The binder covered a mixed surface on an acetyltransferase from Actinomycetes: a hydrophobic patch assembled from loops, strands and a helix, an adjoining group of arginine-rich strands, and a rim of loops bearing both charges. All structures and binding outcomes here were computed by a model, and none was measured.

Target sequence: MTDLVIRPLVAGEEHVFDSMPDPLPQLRQVAYADGIAGGGYRPENTWVALRTGRVVARAAWLLPPGAVGAPWLERFDLDAEPEVGAALLRAAHEALGGPGLYLAAMPAHWRRRPEVLAVMEAPMAAARLAGLVERGERLRCSWTGTPLPATSGRYAFRPAADPTEINALVARIAEPDVLTGVEIARAVGGVDLATDPLAWLSGSISEWRIALDDGVPVGLVGPAGDACYPLIAYLGLLDEAVRSELLVEAVRVLAAGGAREVIADVDAHRVGVLAELERTGFRQLRSRVVFAPATGTPPAPAAQPGPAVAAGHLD

Starting minibinder, 66 residues: MRRFIFLKFVFLRKGISPEVWYIWYQLKENLIDLLIQLDESDDEEEQEELEERIEEIMKKMRKMAE

Here is the predicted structure of the unmutated complex.
């Protein structure tokens, strides 16, 4: 008699999810009950595998209230062979109308940390067995007040004239050096920050800066947020020579506005950008490994995420 | 010595736009970053500064949930 059960949760089963300890408590992940209370997690989008009544795998898909995109897998922990995890993922994907993204949270520099590798080997193998492929890794980097490098005086910096100027320059940039929150903007708002950064981040563009070399635009940067969440939303280059000084300008703008830290997300494969961030005084805080369905179109949203959030989800 | 600050997420009210949810999400991510930095800190002055910044973010998140 097999005792393996794979099923979604029902309302009130938060203790079932929580019966498995976090394998990486240093990640400070949000408690599942809080995610339920906030409406981002739902019991029908949370799956468990039970062996002899014990949770040996758990998976929670996040779908924020009002999101236009598909849910993404945010919590996936496995204390069993990868085949059990893959069976769970396949069952959940069928119920969700197909596979979506898995954003695997990792500590900084996790590829050099054997204890993290040992924990994450099985979930990642399960994701691959379920038909997901590793598409990349997003590094979250932070500047925390170290002195900035001197600049050459070669480049002038000015505010953008209007959103049309920003969009025209963005259209000429194939791969921005920094994009912060790109997966979340896509999932929640259906916005690709790489091609349309202003469609989503509708705040003031007064802090955006255009870099000029003898009057010719050579790059742009969009600082965003306020002192509570200061970040570089977008940094793109027409001429790679300006990279270091444009990065310094972005940090200067945010620091002048009161920022005591500055966040920048970058793809791990952009080793030149990472080296420049490090030279400017940024360090890696965390990362996310991005797993996506094998080549092809992501499925249409299966569940209605609905704008109607039930009363009682707000203070 | 590190202090343990339990993160309690505040409910978002009905009809929150995706942009407002994105802002709330970025605040949550920064709060997590500060909690991790606080866990790693051995310096009392640094710890006090981190705790002040954590409280500022938490106040903003509570206000957004109203």
């Amino acid at each position: 008699m097999t005792d393996l059960v794979i099923r979604p949760l029902v309302a009130g089963e938060e203790h079932v999810f929580d019966s498995m300890p976090d394998p990486l408590p240093q990640l400070r992940q949000v408690a599942y009950a809080d995610g339920i209370a906030g409406g981002g997690y739902r019991p029908e989008n949370t799956w468990v595998a039970l062996r002899t009544g014990r949770v040996v795998a758990r998976a929670a898909w996040l779908l924020p209230p009002g999101a236009v995109g598909a849910p993404w897998l945010e919590r996936f922990d496995l204390d069993a062979e990868p085949e059990v995890g893959a069976a769970l993922l396949r069952a959940a994907h069928e119920a969700l109308g197909g596979p979506g993204l898995y954003l695997a949270a990792m500590p900084a520099h996790w590829r050099r940390r054997p204890e993290v590798l040992a924990v994450m080997e099985a979930p990642m193998a399960a994701a691959r067995l379920a038909g997901l492929v590793e598409r990349g890794e997003r590094l979250r980097c932070s500047w925390t007040g170290t002195p900035l490098p001197a600049t050459s005086g070669r480049y002038a910096f000015r505010p953008a004239a209007d959103p049309t100027e920003i969009n025209a320059l963005v259209a000429r940039i194939a791969e921005p050096d920094v994009l912060t929150g790109v997966e979340i903007a896509r999932a929640v708002g259906g916005v690709d920050l790489a091609t349309d950064p202003l469609a989503w981040l509708s705040g003031s563009i007064s802090e955006w800066r255009i870099a000029l070399d003898d009057g010719v635009p050579v790059g742009l940067v969009g600082p965003a947020g306020d002192a509570c969440y200061p970040l570089i939303a977008y940094l793109g280059l027409l001429d790679e020579a300006v990279r270091s000084e444009l990065l310094v300008e972005a940090v200067r703008v945010l620091a002048a506005g009161g920022a005591r830290e500055v966040i920048a997300d970058v793809d791990a494969h952009r080793v030149g950008v990472l080296a420049e961030l490090e030279r400017t005084g940024f360090r890696q805080l965390r990362s996310r490994v991005v797993f996506a369905p094998a080549t092809g179109t992501p499925p249409a949203p299966a569940a209605q995420p609905g704008p109607a959030v039930a009363a009682g989800h707000l203070d | 010595m590190r202090r343990f600050i339990f993160l309690k997420f505040v409910f978002l009210r009905k009809g929150i736009s995706p942009e407002v949810w994105y802002i709330w999400y970025q605040l949550k991510e920064n709060l997590i970053d500060l909690l991790i930095q606080l866990d790693e800190s051995d310096d009392e002055e640094e710890q006090e500064e981190l705790e002040e910044r954590i409280e500022e973010i938490m106040k903003k998140m509570r206000k957004m949930a109203e």

The binder's first helix supplied most of the starting interface. Its aromatic residues lay against target Pro64, Ile184, Val188 and Trp200, while acidic residues farther along paired with target Arg28, Arg140, Arg283, Arg286 and Arg288. The loop preceding it reached target Val30 and nearby residues, and the second helix passed target Cys228 and Arg260. Each variant was made from the running best, initially the starting design.

## Variant 1: Asp39→Glu/Glu56→Tyr

Binder Asp39, in the first helix, formed a salt bridge with target Arg28, and Glu56, in the second, grazed target Cys228. Predicted affinity after the replacements stood far below that of the running best.

Glu39 kept the bridge and Tyr56 rested against target Cys228, but binder Tyr25 lost its hydrogen bond to target Arg288. These modest changes did not explain so large a drop.

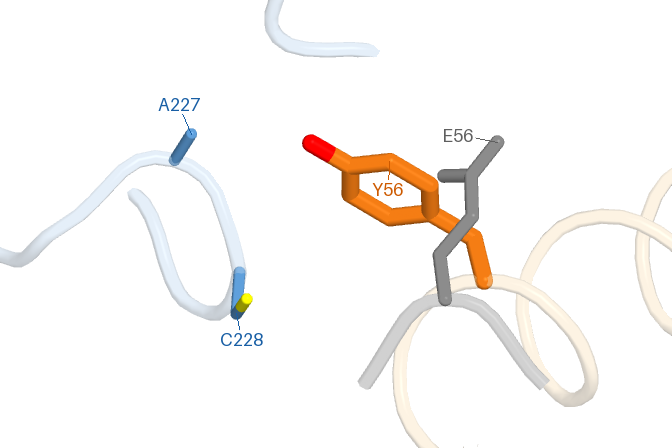
Glu56→Tyr beside target Ala227 and Cys228, with the old side chain gray, the new one orange and target residues blue. Dashes in these pictures mark polar contacts in a single prediction; only those that persist from model to model count as bonds in the text.

## Variant 2: Glu29→Arg/Arg53→Tyr

Binder Glu29, midway along the first helix, paired with target Arg286 and Arg288, while Arg53, in the second, touched target Arg260 and bridged to Glu261. The calculation suggested much poorer binding.

In a shifted pose, Arg29 and Tyr53 hydrogen-bonded to the target backbone at Leu27 and Ala227, respectively, and the old salt bridges disappeared. Placing a positive charge beside target Arg286 was a likely cause, although the two replacements were not separated.

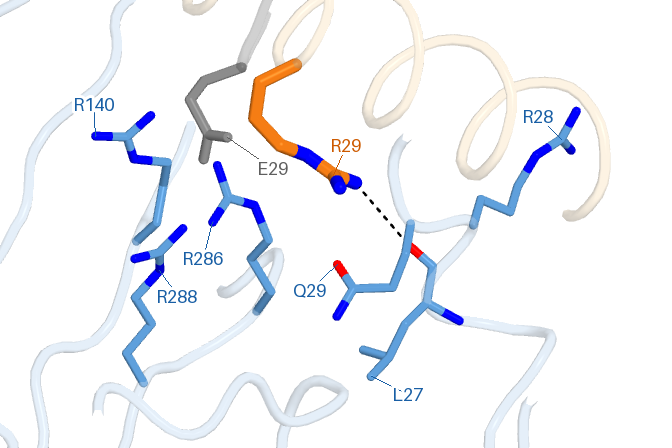
Glu29→Arg with target Leu27, Arg140, Arg286 and Arg288.

## Variant 3: Arg3→Glu/Glu56→Phe

Arg3, in the binder's opening loop, had no lasting partner, and Glu56 only brushed target Cys228. The prediction was that affinity probably did not change appreciably, so the starting design was retained.

Glu3 remained free, Phe56 lay against target Cys228, and a shift in pose took binder Phe9 off target Val30 and Asp34. An aromatic ring thus seemed acceptable at position 56, suggesting that variant 1 had suffered from Glu39 or from the tyrosine hydroxyl.

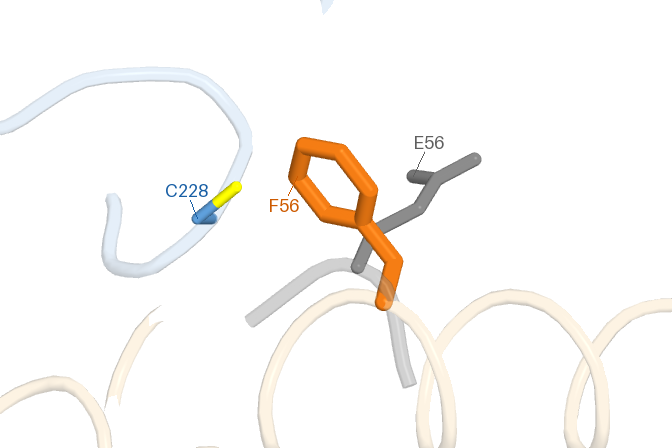
Glu56→Phe near target Cys228, with the old binder superimposed on the new pose.

## Variant 4: Asn30→Gln/Gln37→His

In the first helix, binder Asn30 hydrogen-bonded to target Arg140 and the Cys228 backbone and leaned on Tyr229. Binder Gln37 only skimmed target Thr144, Glu261, Arg283 and Leu285. The pair was expected to raise affinity, and this variant became the running best.

The pose moved, and Gln30 kept only the contact with target Tyr229. His37, however, hydrogen-bonded to target Glu261 and Arg283 and fitted against Leu285, while binder Lys28 gained a salt bridge to target Glu74. An imidazole can both donate and accept hydrogen bonds, which plausibly suited this site of mixed charge, but the gain belonged to the pair.

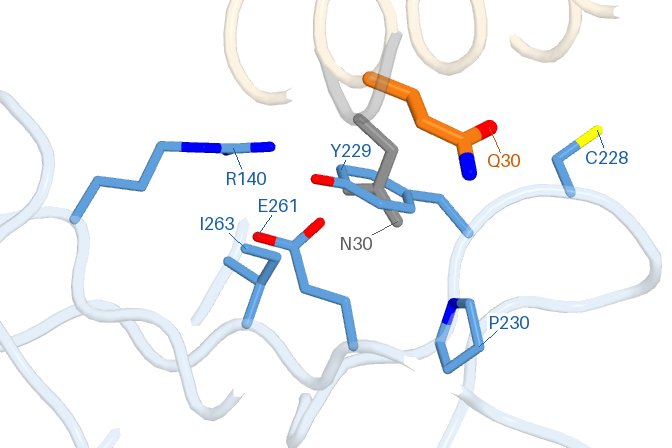
Asn30→Gln with target Arg140, Cys228, Tyr229 and Glu261.

## Variant 5: Arg2→Lys/Arg53→Met

Binder Arg2 made no persistent contact from the opening loop, and Arg53 now lay against the like-charged target Arg260. Computed affinity stood level with that of the running best, which was kept.

Lys2 was also unengaged, and Met53 preserved the contact with target Arg260. Removing the apparent repulsion brought no clear benefit, perhaps because solvent screened it.

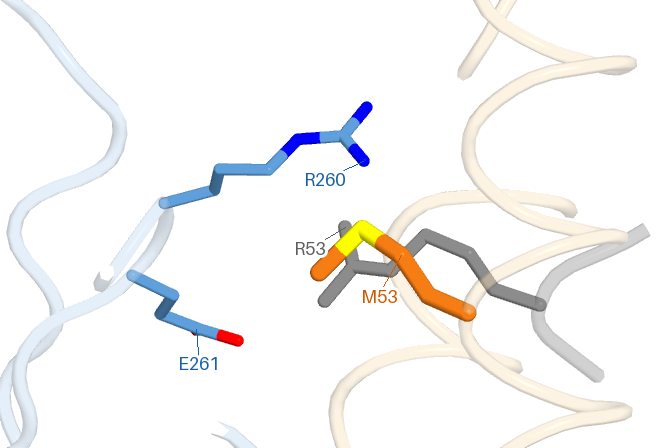
Arg53→Met beside target Arg260 and Glu261.

## Variant 6: Tyr25→Gln/Gln30→Arg

Binder Tyr25, in the first helix, hydrogen-bonded to target Glu74 and Arg288 and touched Ile184, while binder Gln30 rested on target Tyr229. Modelling suggested poorer binding.

Gln25 retained only the contact with target Ile184. Arg30 added a salt bridge to target Glu261 and a hydrogen bond to the Cys228 backbone. Losing the ring may have outweighed these additions, or arginine may have been unfavorable so near the target's basic strands.

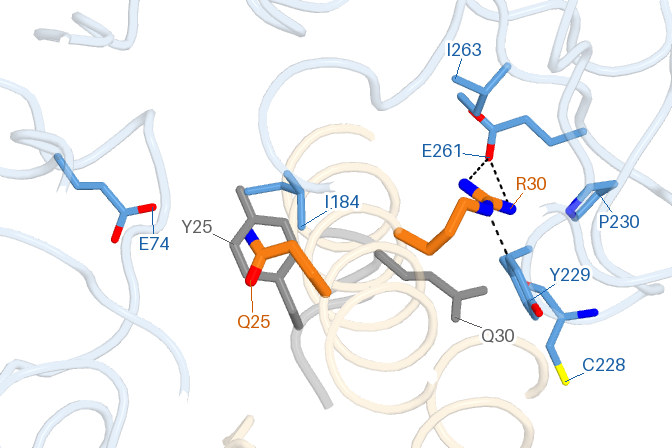
Tyr25→Gln/Gln30→Arg with target Glu74, Ile184, Cys228, Tyr229 and Glu261.

## Variant 7: Arg2→Ile/Pro18→Lys

Binder Arg2 had no stable contact, and Pro18, early in the first helix, lightly touched target Gly66 and Val188. The model indicated probably no real difference in affinity, and neither replacement was carried forward.

Ile2 found no partner. With the binder repositioned, Lys18 reached target Trp200 and hydrogen-bonded to the Ala199 backbone, while binder Tyr25 lost its bond to target Arg288. Gains and losses may have cancelled.

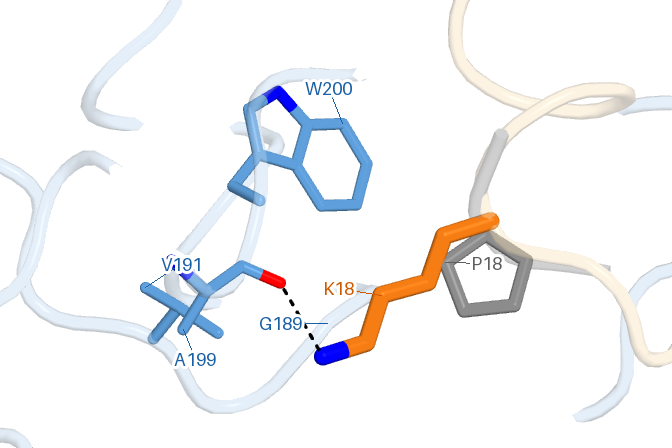
Pro18→Lys near target Ala199 and Trp200, with the old binder overlaid on the new pose.

## Variant 8: Lys28→Val/Glu40→Asp

Binder Lys28, in the first helix, touched target Val30 and paired with Glu74, close to the like-charged Arg288. Binder Glu40, later in that helix, bridged to target Arg283. The replacements were expected to leave affinity essentially intact, and the running best stayed.

Neither new side chain held a steady contact, and the altered pose also broke the bridge from binder Asp39 to target Arg28. These salt bridges appeared dispensable, though new contacts, including a hydrogen bond from Asp39 to target Gln26, may have compensated.

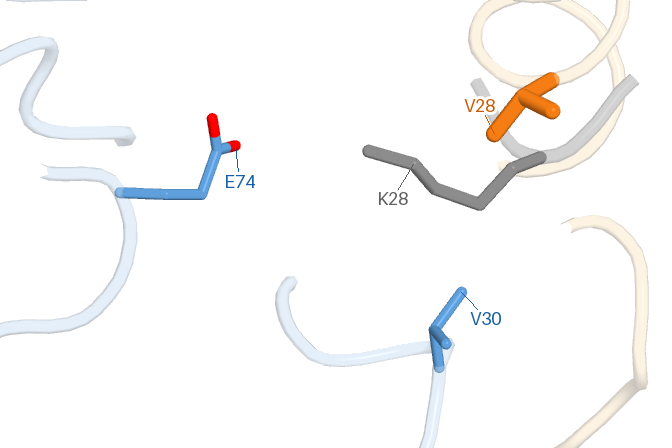
Lys28→Val with target Val30 and Glu74.

## Variant 9: Asp33→Phe/Arg53→Trp

Binder Asp33, in the first helix, formed salt bridges with target Arg140 and Arg286 and touched Leu285, while binder Arg53 adjoined target Arg260. Predicted affinity fell far below that of the running best.

Phe33 contacted only target Leu285, and binder Glu29 lost its backbone hydrogen bond with target Arg286. Trp53 spread across target Cys228, Arg260 and Glu261. The likeliest explanation was that a bulky, uncharged ring at position 33 deprived the arginines of their counter-charge, although tryptophan could have contributed.

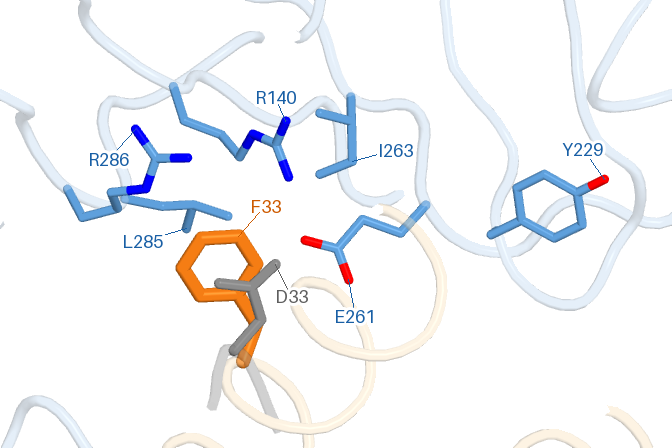
Asp33→Phe among target Arg140, Tyr229, Leu285 and Arg286.

## Variant 10: Asp33→Glu/Glu40→Ile

Binder Asp33 paired with target Arg140 and Arg286, and binder Glu40 with target Arg283. The computation pointed to weaker binding.

Glu33 kept its bridges and added a hydrogen bond to target Tyr229, whereas Ile40 scarcely reached target Arg283. Binder Glu29 lost its backbone hydrogen bond with target Arg286, and binder Ile32 lost its packing there. Since variant 8 had tolerated losing the bridge at position 40, the longer acid may have disturbed its neighbours, though a cost from isoleucine was not excluded.

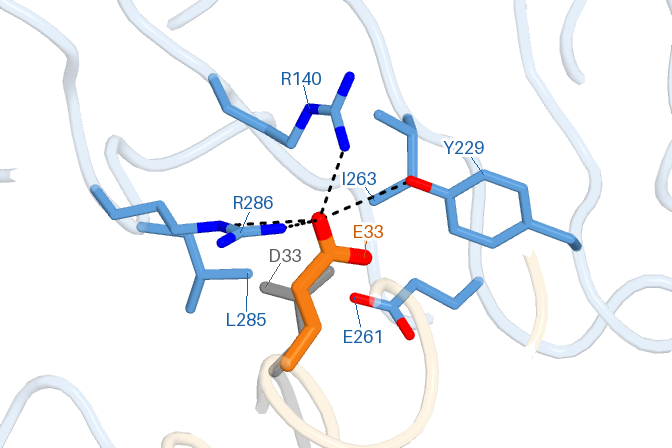
Asp33→Glu among target Arg140, Tyr229, Leu285 and Arg286.

## Variant 11: Glu19→Lys/Tyr25→Phe

Binder Glu19, early in the first helix, grazed target Leu201. Binder Tyr25 touched target Ile184 and hydrogen-bonded to Glu74 and Arg288. The prediction was a probable gain in affinity, and both replacements entered the running best.

In the new pose, Phe25 nestled among target Leu62, Pro64, Trp72, Ile184 and Val188, Lys19 lay along target Trp200, and binder Tyr22 reached target Leu193. Removing the hydroxyl plausibly freed the ring to settle into the hydrophobic patch, but its share of the gain could not be separated from that of Lys19.

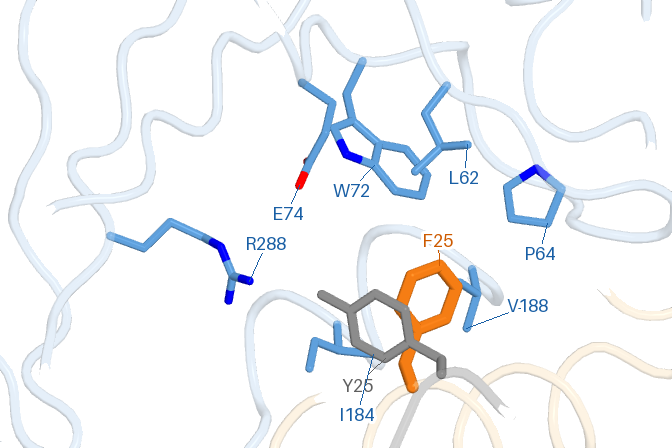
Tyr25→Phe with target Leu62, Pro64, Trp72, Glu74, Ile184, Val188 and Arg288.

## Variant 12: Ile32→Leu/His37→Gln

In the first helix, binder Ile32 pressed against target Arg286, and His37 engaged target Glu261, Arg283 and Leu285. These replacements were expected to lower affinity sharply.

The binder shifted, leaving Leu32 with only a glancing contact to target Arg28 and Gln37 with only a hydrogen bond to target Glu261. This supported a role for histidine in variant 4, although the lost isoleucine packing may also have mattered.

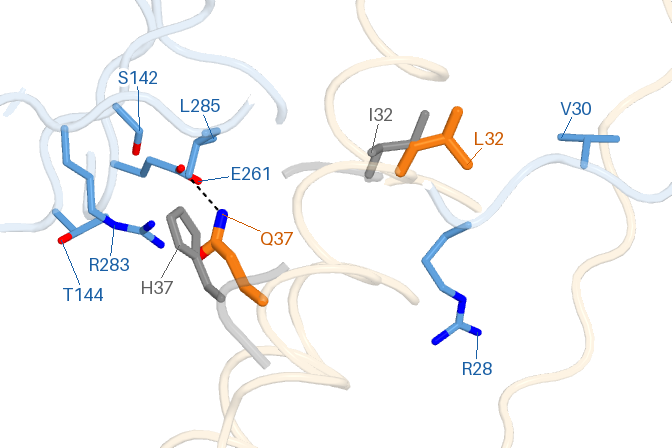
Ile32→Leu/His37→Gln with target Arg28, Glu261, Arg283 and Leu285.

## Variant 13: Gln26→Leu/Arg53→Met

Binder Gln26, in the first helix, rested on target Tyr229, and Arg53 now bridged to target Glu261. Modelled affinity stood about level with that of the running best, which remained in place.

Leu26 touched target Leu231 as well as Tyr229. Met53 lay against target Arg260, which gained a salt bridge from binder Glu56. As in variant 5, arginine seemed unnecessary at position 53.

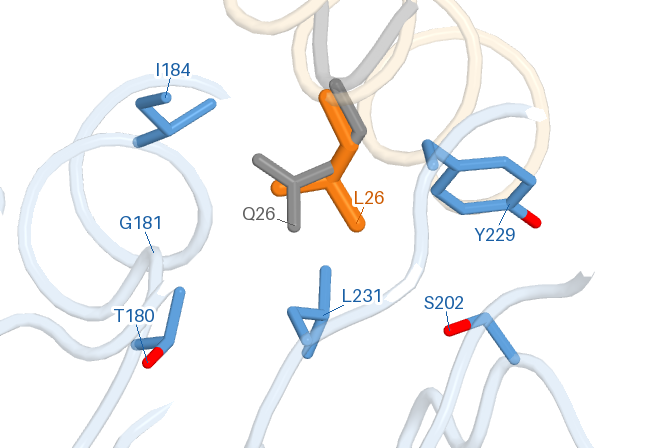
Gln26→Leu with target Ile184, Tyr229 and Leu231.

## Variant 14: Tyr22→Ser/Glu29→Leu

Binder Tyr22, in the first helix, lay among target Ile184, Ala185, Leu193 and Trp200, while binder Glu29 paired with target Arg286 and Arg288. The calculation suggested far poorer binding.

Ser22 no longer reached target Ala185 or Leu193, and Leu29 made only marginal contacts, without salt bridges. Both hydrophobic packing and charge pairing probably suffered, the latter echoing variant 2.

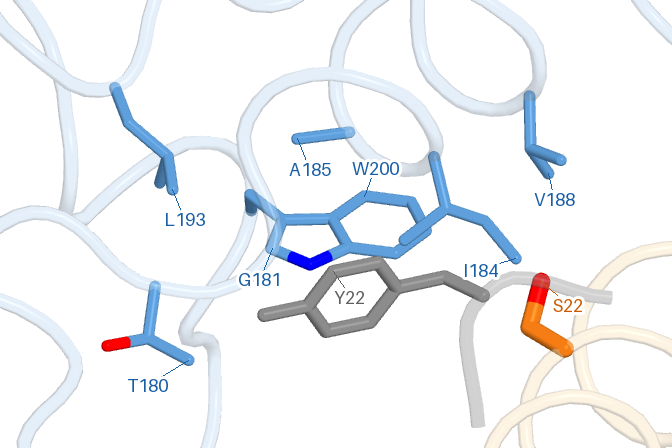
Tyr22→Ser with target Ile184, Ala185, Leu193 and Trp200.

## Variant 15: Phe9→Tyr/Lys60→Phe

Phe9, in the binder's opening loop, touched target Val30, and Lys60, in its second helix, bridged to target Asp226 and lay against Cys228. The model indicated a probable loss in affinity.

The pose changed, neither new ring kept a stable contact, and binder Lys8 and Phe11 lost packing on the target helix spanning Asp34 to Gly38. Loosening of the loop, loss of the salt bridge, or both could have been responsible.

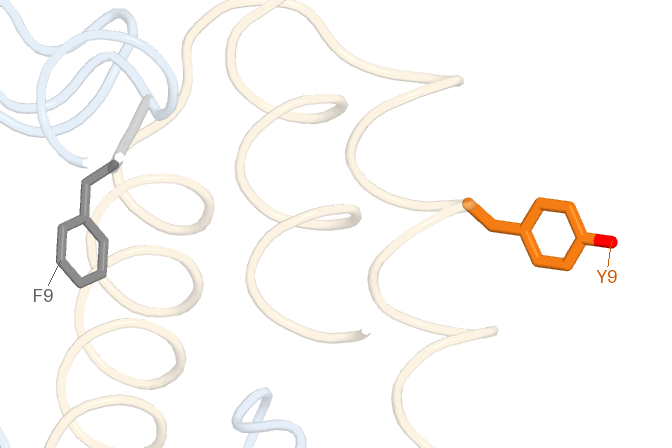
Phe9→Tyr, with the old binder superimposed on the new pose and no target residue near enough to draw.

## The final design and the target's preferences

Variant 11 was the best design overall. It carried Glu19→Lys/Tyr25→Phe/Asn30→Gln/Gln37→His and was predicted to bind better than the starting design, with a confidently modelled interface.

Final sequence: MRRFIFLKFVFLRKGISPKVWYIWFQLKEQLIDLLIHLDESDDEEEQEELEERIEEIMKKMRKMAE

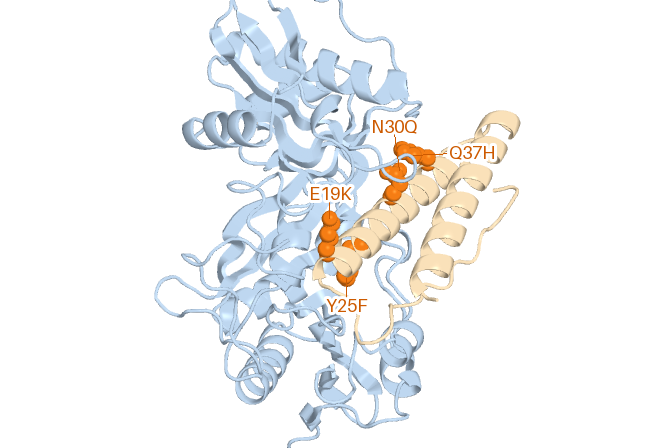
The final complex, with the target pale blue, the binder pale orange and side chains that differ from the start as orange spheres.

Because replacements always came in pairs, preferences at single positions remained inferences. The predictions favored a first helix that matched each part of the target surface. Over the hydrophobic patch around target Trp72, Ile184 and Trp200, this meant aromatic side chains at binder positions 22 and 25, with phenylalanine at 25 accompanied by lysine at 19. Opposite target Arg140, Arg286 and Arg288, it meant acids: glutamate at binder position 29 and the shorter aspartate at 33, with Ile32 packed alongside. Near target Tyr229, Glu261 and Arg283, it meant binder Gln30 together with His37. Outside this helix, keeping binder Phe9 and Lys60 was favored.

Binder positions 2, 3, 18, 26 and 28 accepted the replacements tried, and Asp40, Met53 and Phe56 were likewise tolerated without predicted benefit. The predictions argued most strongly against variants that removed the acid at 29 or 33, exchanged Ile32 and His37 together, or combined Glu39 with Tyr56, and they also disfavored those that put a smaller polar residue in place of the ring at 22 or 25.